Scientist: The target is a post-transcriptional regulator from Bacillales: MSEKELMRCIEDLCNIKAEEFRMYGYENVTGEQIWACVSENYRRGWPRLNRLVNDIMSLKANRFMNWLMLSVYKD

The starting nanobody, numbered sequentially along its chain, is: EVQLVESGGGVVQPGGSLRLSCAASGSIFFFSDTAWYRQAPGKQRELVALIRASGTTESADSVKGRFTISRVNAKDTVYLQMNSLRPEDTALYYCYMWQPRPGGAREYWGQGTLVTVSS

Computed backbone of the complex, before any changes:
Amino acid sequence: MSEKELMRCIEDLCNIKAEEFRMYGYENVTGEQIWACVSENYRRGWPRLNRLVNDIMSLKANRFMNWLMLSVYKD
Amino acid sequence: EVQLVESGGGVVQPGGSLRLSCAASGSIFFFSDTAWYRQAPGKQRELVALIRASGTTESADSVKGRFTISRVNAKDTVYLQMNSLRPEDTALYYCYMWQPRPGGAREYWGQGTLVTVSS
């Protein structure tokens, strides 16, 4: 799998996760926000694929919403 | 390879407006932070405005309330709306992108678009 293909797959997974949260009633969640939340711990580069997929798919709505609120509150 | 191409610069009178565009080729904006920098003659390059992948923005104090950064990821394009332009805004404006990748982050710079504010 090429680097570009991997990035496209991860983008798709993040968008799918955002849709999952929107289906639960969390309005205005975007895939970009999912990525920003998950990748906060990836400052030294991306982890291996299996961990990356797991980090995205196992993200809990309450953890994401807490992260989002803290990000907005910095203003 | 990723290339950034700015457009929209020109000559405008004080108080006028311009909208800069930066189009990226071969890029995935989804992951990327993007920004506009500027460099006036005899000065160091400075950050003007930044928009992160998450959608959050930052602006230099000197342009707050006058300049607005935005982008449309589906078009791989970032914009800078410049209102209430002043002579001190005269500079070469550069598009900047920081993109995390599996093998490490990369930085990209455009070649710049000139903005001149004069009467």

Colleague: Every structure and binding outcome here is a prediction, and nothing is measured.

Scientist: How would binding shift if the nanobody took on I28S, P100L and R106V?

Colleague: It is predicted to strengthen, making this mutant the current lead. In CDR3, P100 only grazes the target, whereas L100 packs against its Y42, R43 and W46. In CDR1, S28 gives up isoleucine's contacts with target M7 and R8, and position 106 makes no steady contact either way. Leucine's hydrophobic reach may explain the gain, but the substitutions aren't separated.

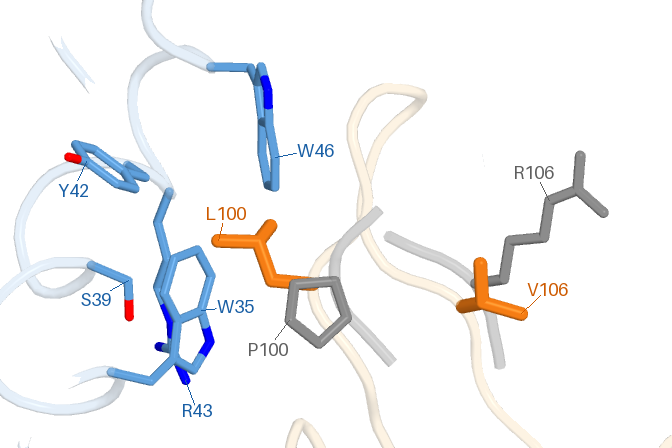
P100L and R106V near target Y42, R43 and W46, with old side chains gray, new ones orange and target residues blue. Only one of the repeated predictions is pictured each time, with dashes for its possible hydrogen bonds; the text follows the consensus of the predictions, so the two can differ.

Scientist: If the current lead acquires A53Y, which way does binding move?

Colleague: Sharply downward, most likely. Alanine in CDR2 just brushes target E32, while tyrosine packs on W35 and A36 and hydrogen-bonds to S39. The binder's W98 loses target R43, so accommodating the rigid ring may disturb the fit elsewhere.

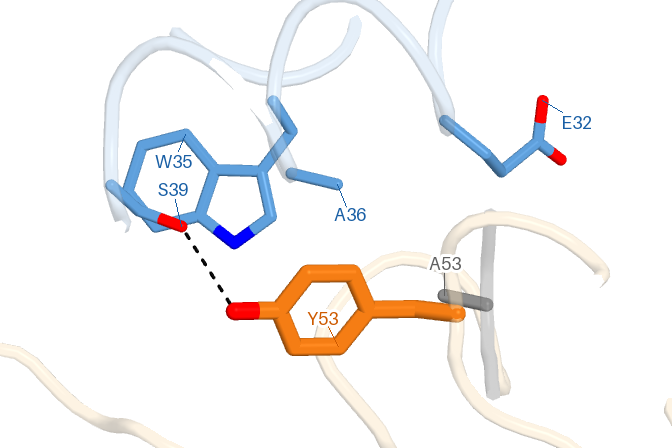
A53Y beside target E32, W35, A36 and S39.

Scientist: Does F30Y make the binder less effective?

Colleague: Yes, far less in the prediction. F30 in CDR1 nestles among target E11, C14, G31, E32 and W35. Tyrosine hydrogen-bonds to N15 and the backbone of E11 and G31, but loses W35. Those polar bonds apparently don't make up for the lost aromatic packing.

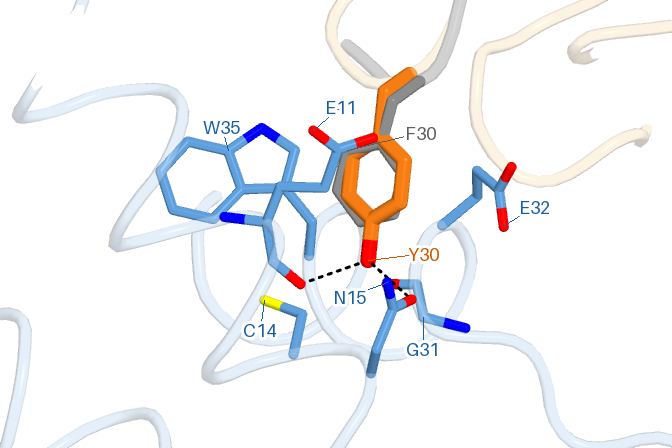
F30Y among target E11, C14, N15, G31, E32 and W35.

Scientist: How would binding respond to S28R with T56M?

Colleague: It would probably not shift, so the current lead stays. Where serine grazes target E11, arginine forms a salt bridge, but it also nears the target's positive R8, and the effects may cancel. In CDR2, methionine merely skims the target, as threonine does.

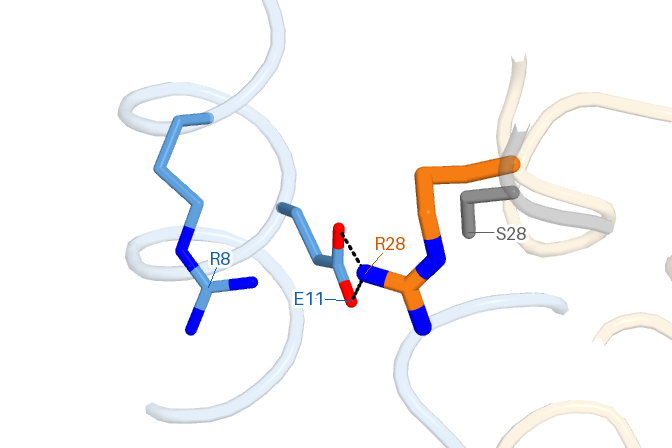
S28R near target R8 and E11.

Scientist: Suppose the current lead gains F30S, S54N and L100I. Where does binding go?

Colleague: Far down, by prediction, and the mutant has no reliable placement on the target. Serine removes the well-packed F30 ring, my main suspect, though the changes at lightly touching S54 and well-packed L100 could contribute.

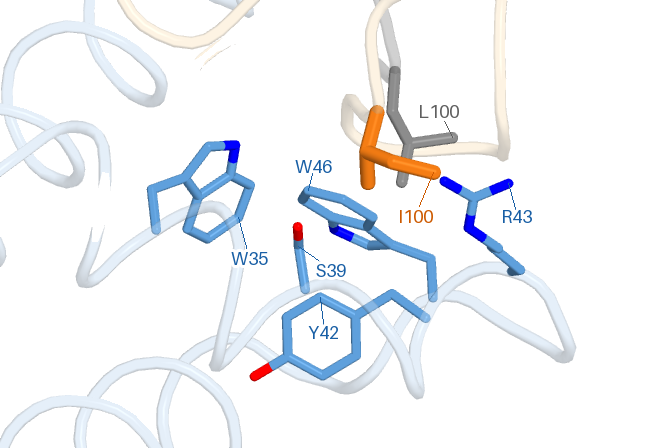
L100I with target W35, S39, Y42, R43 and W46.

Scientist: Does S32M weaken the binder?

Colleague: No, predicted binding improves, and this becomes the current lead. Neither residue at this CDR1 position touches the target steadily. Elsewhere, binder S28 gains a hydrogen bond to target E11, while A53 and S54 settle against target E32 and Q33. Methionine may help indirectly by supporting the loops.

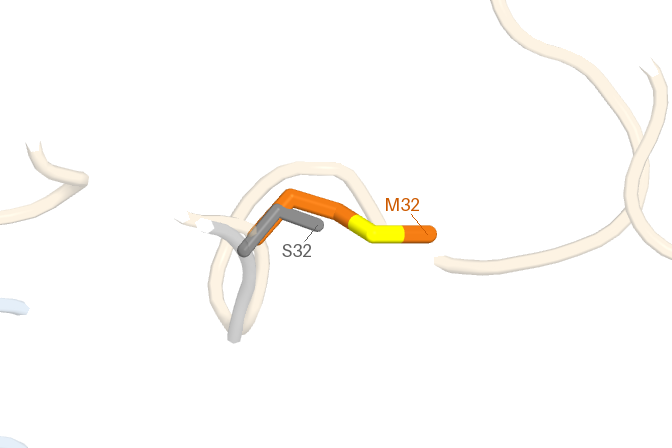
S32M, with no target residue close enough to draw.

Scientist: What would S54G do to binding?

Colleague: It would likely weaken it. Serine packs against target Q33, and glycine offers a backbone hydrogen bond instead. Losing the side chain and loosening CDR2 may cost more than that bond returns.

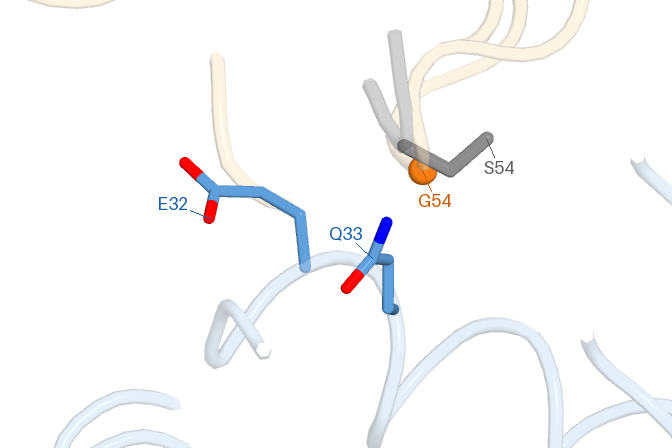
S54G beside target E32 and Q33.

Scientist: Which direction does binding take with F30V, R52I and A53V?

Colleague: Steeply downward, most likely, with no trustworthy docking. Binder R52 has no steady contact to lose, but A53 rests on target E32, and valine probably can't fill the F30 site. The blame can't be divided.

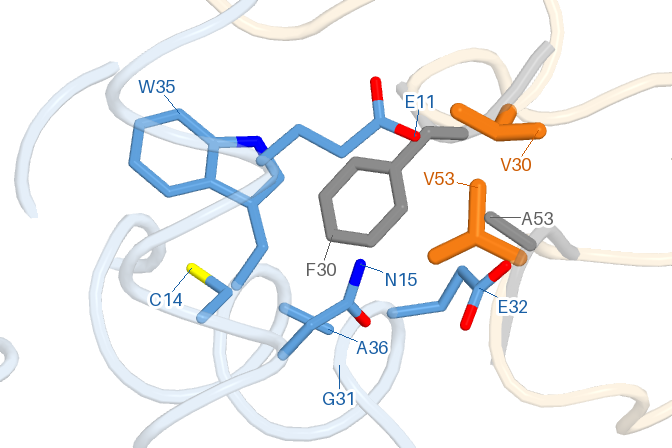
F30V and A53V, laid onto the earlier pose, near target C14, E32 and W35.

Scientist: Is the binder less effective with T56S?

Colleague: No, it is predicted to be about equally effective, and we keep threonine. Neither side chain holds a steady target contact. Binder S54 gains a backbone hydrogen bond to target Q33, without evident benefit.

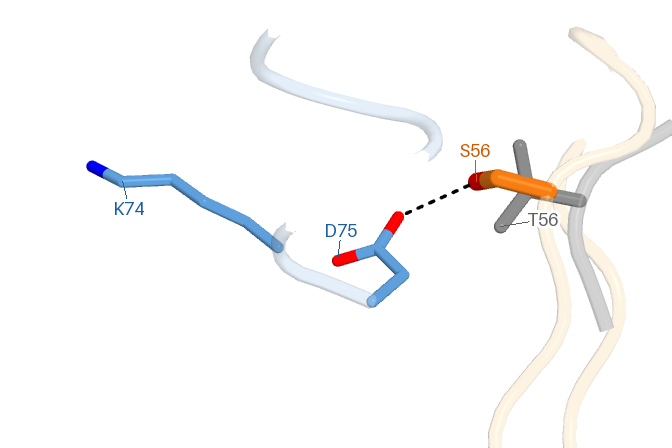
T56S near target K74 and D75.

Scientist: How would binding change with F31L and P102L?

Colleague: It would likely weaken greatly. F31 in CDR1 packs on target M7, I10, E11 and W35; leucine keeps most of these, trading E11 for W46. In CDR3, L102 loses proline's packing on target E3 and scarcely reaches W46. The pose shifts, pulling binder F30 off target C14, so one or both rings may set the docking geometry.

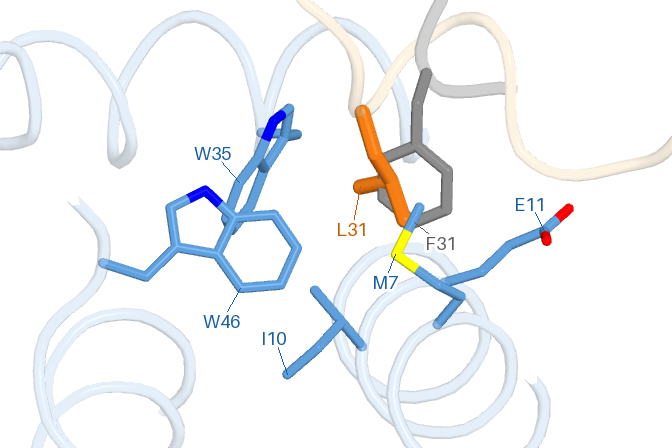
F31L among target M7, I10, E11, W35 and W46.

Scientist: If the current lead picks up A53T and W98T, where does binding head?

Colleague: A long way down, most likely. T53 rests on target E32 just as alanine does, but shrinking W98 in CDR3 removes its packing on target R43, which binder L100 also loses. That points toward the missing tryptophan without isolating it.

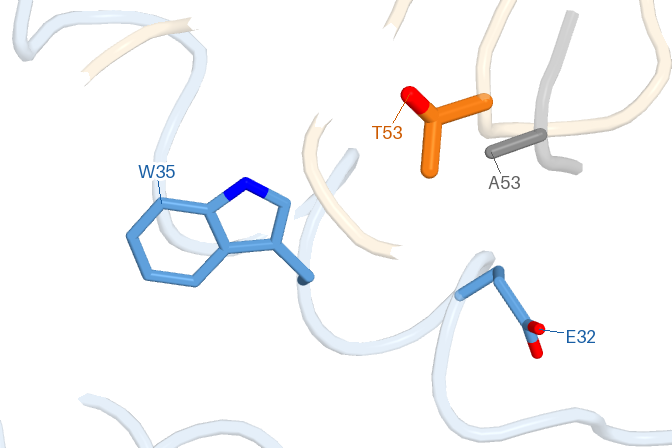
A53T beside target E32 and W35.

Scientist: Does A53K impair binding?

Colleague: No, it is predicted to help, giving us a new current lead. Lysine keeps target E32 and extends along W35 and A36. Tyrosine reaches those two as well, so the difference may be lysine's flexibility and its positive charge near E32, although no salt bridge appears.

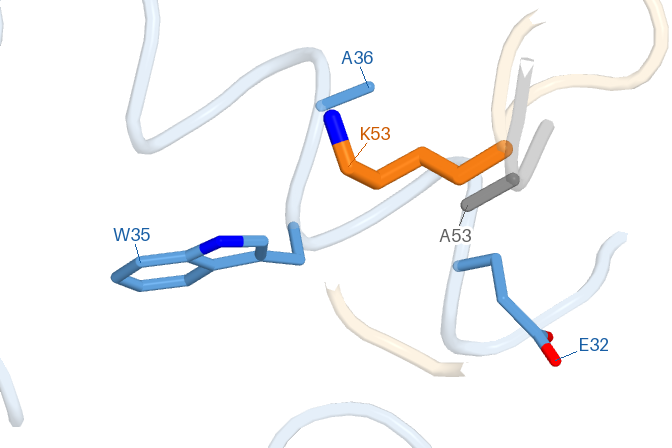
A53K against target E32, W35 and A36.

Scientist: How would binding shift with F31V?

Colleague: It would probably weaken drastically, with no dependable pose left. Valine is hydrophobic too, but presumably too short to span target M7, I10, E11 and W35 as phenylalanine does.

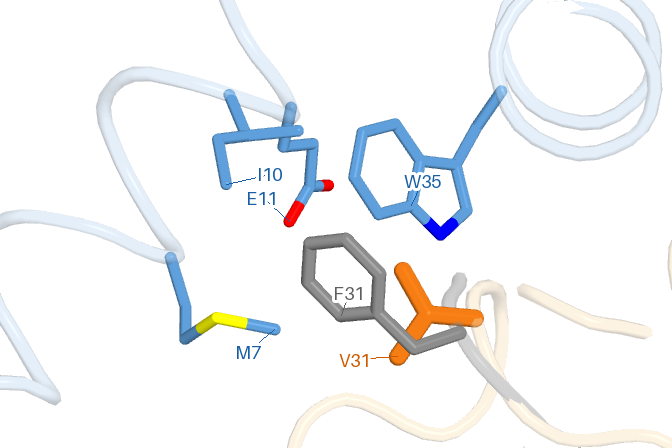
F31V, laid onto the earlier pose, with target M7, I10, E11 and W35.

Scientist: Which way do S54N and P102R move it?

Colleague: Far downward, most likely, and the placement becomes uncertain. Binder S54 bonds through its backbone to target Q33, and P102 lies against E3 and W46. Arginine could favor the acidic E3, but it removes proline's constraint on the loop. Either substitution could be responsible.

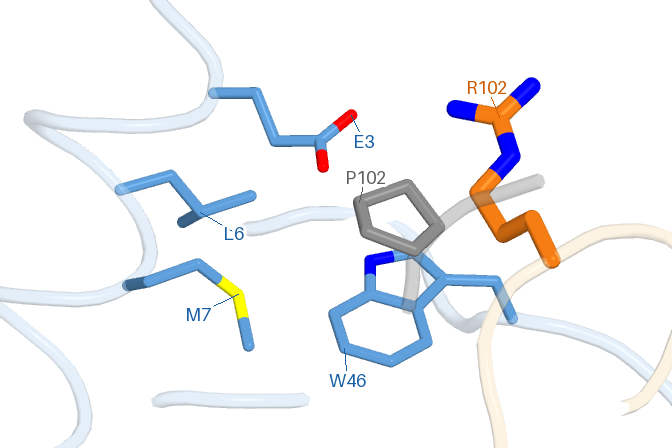
P102R, laid onto the earlier pose, near target E3, L6, M7 and W46.

Scientist: Do F30V and P102I make the binder less effective?

Colleague: Yes, much less in the prediction, which yields no convincing pose. Both remain hydrophobic, yet replace rings that fit against target W35 and W46, respectively. Shape seems to matter at one or both sites.

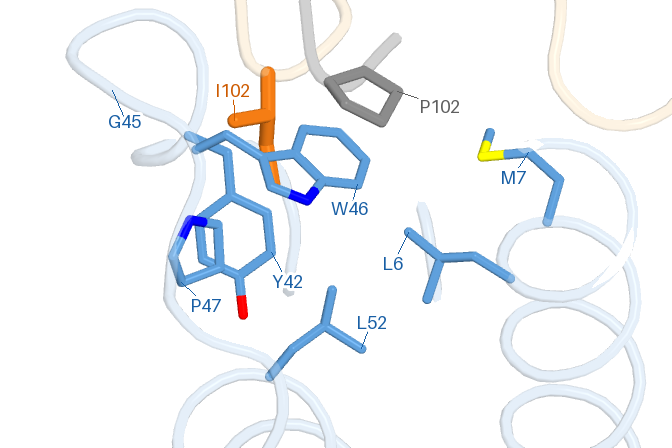
P102I, laid onto the earlier pose, near target L6, M7, Y42 and W46.

Scientist: What happens to binding with T56S and A105I?

Colleague: It would probably strengthen, and this mutant becomes the current lead. Threonine only skims target S71, whereas S56 hydrogen-bonds to D75. In CDR3, I105 packs on target R43, where alanine has no steady contact. T56S alone is neutral on an earlier lead, so isoleucine or the pairing plausibly supplies the gain.

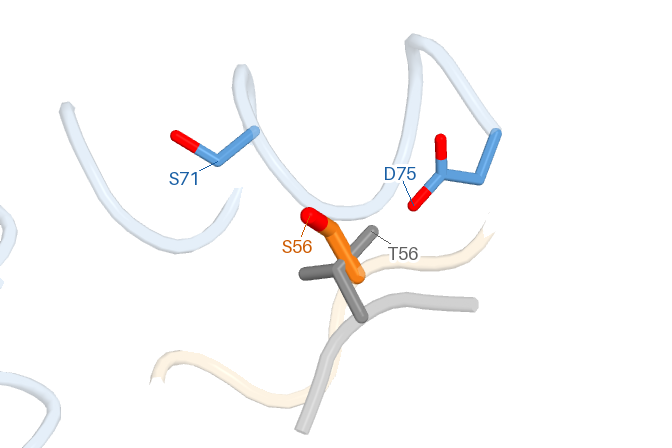
T56S near target S71 and D75.

Scientist: If this lead acquires F30Y, where does binding move?

Colleague: Sharply down again, most likely. Tyrosine once more exchanges packing on target W35 for hydrogen bonds to N15 and nearby backbone. Binder L100 and R101 also lose their packing on target R43 and E3. The site seems to prefer a ring without the hydroxyl.

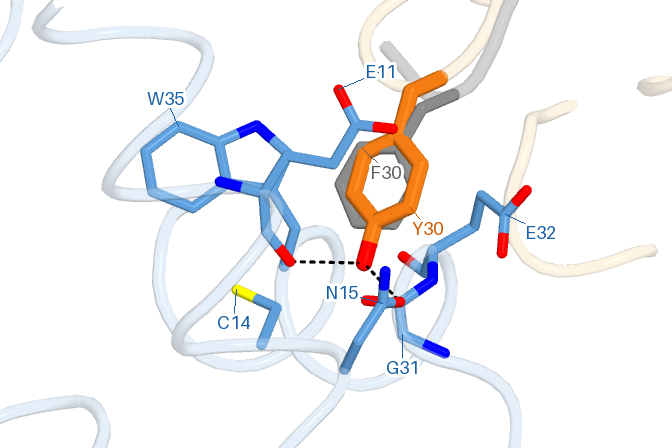
F30Y with target E11, C14, N15, G31, E32 and W35.

Scientist: Do F30I, F31S and T57D reduce the binder's effectiveness?

Colleague: Yes, predicted binding falls heavily, and no credible docking emerges. Both aromatic contacts with target W35 are removed, probably the main cost. In CDR2, aspartate also puts a negative charge where threonine brushes the target's acidic D75.

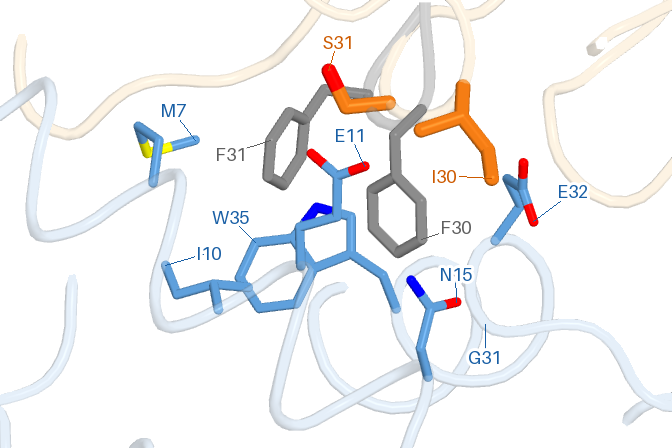
F30I and F31S, laid onto the earlier pose, near target M7, I10, E11 and W35.

Scientist: Which design is best overall?

Colleague: The one carrying I28S, S32M, A53K, T56S, P100L, A105I and R106V. It is predicted to bind far better than the start, with a confidently modelled interface: EVQLVESGGGVVQPGGSLRLSCAASGSSFFFMDTAWYRQAPGKQRELVALIRKSGSTESADSVKGRFTISRVNAKDTVYLQMNSLRPEDTALYYCYMWQLRPGGIVEYWGQGTLVTVSS

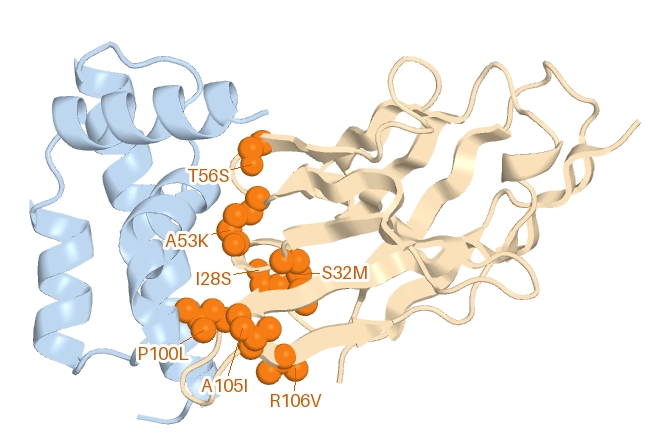
The final complex, target pale blue and binder pale orange, with side chains that differ from the start as orange spheres.

Scientist: So what does this target want from a binder?

Colleague: The predictions favor phenylalanines at binder positions 30 and 31, packed around target W35 and E11. In CDR3, they favor hydrophobic L100 and I105 against target R43, with L100 and P102 meeting W46 and R101 forming a salt bridge to E3. Around that core, they favor a flexible lysine at 53, methionine at 32, and small polar residues for hydrogen bonds: binder S28, S54, S56 and N73 to target E11, Q33, D75 and E32, respectively.

They argue against tyrosine at 30 or 53, valine at 31 and glycine at 54. Shrinking F30 and replacing W98 or P102 also look risky, though those changes appear only in combinations. Extra hydrogen bonds don't seem worth sacrificing the aromatic fit.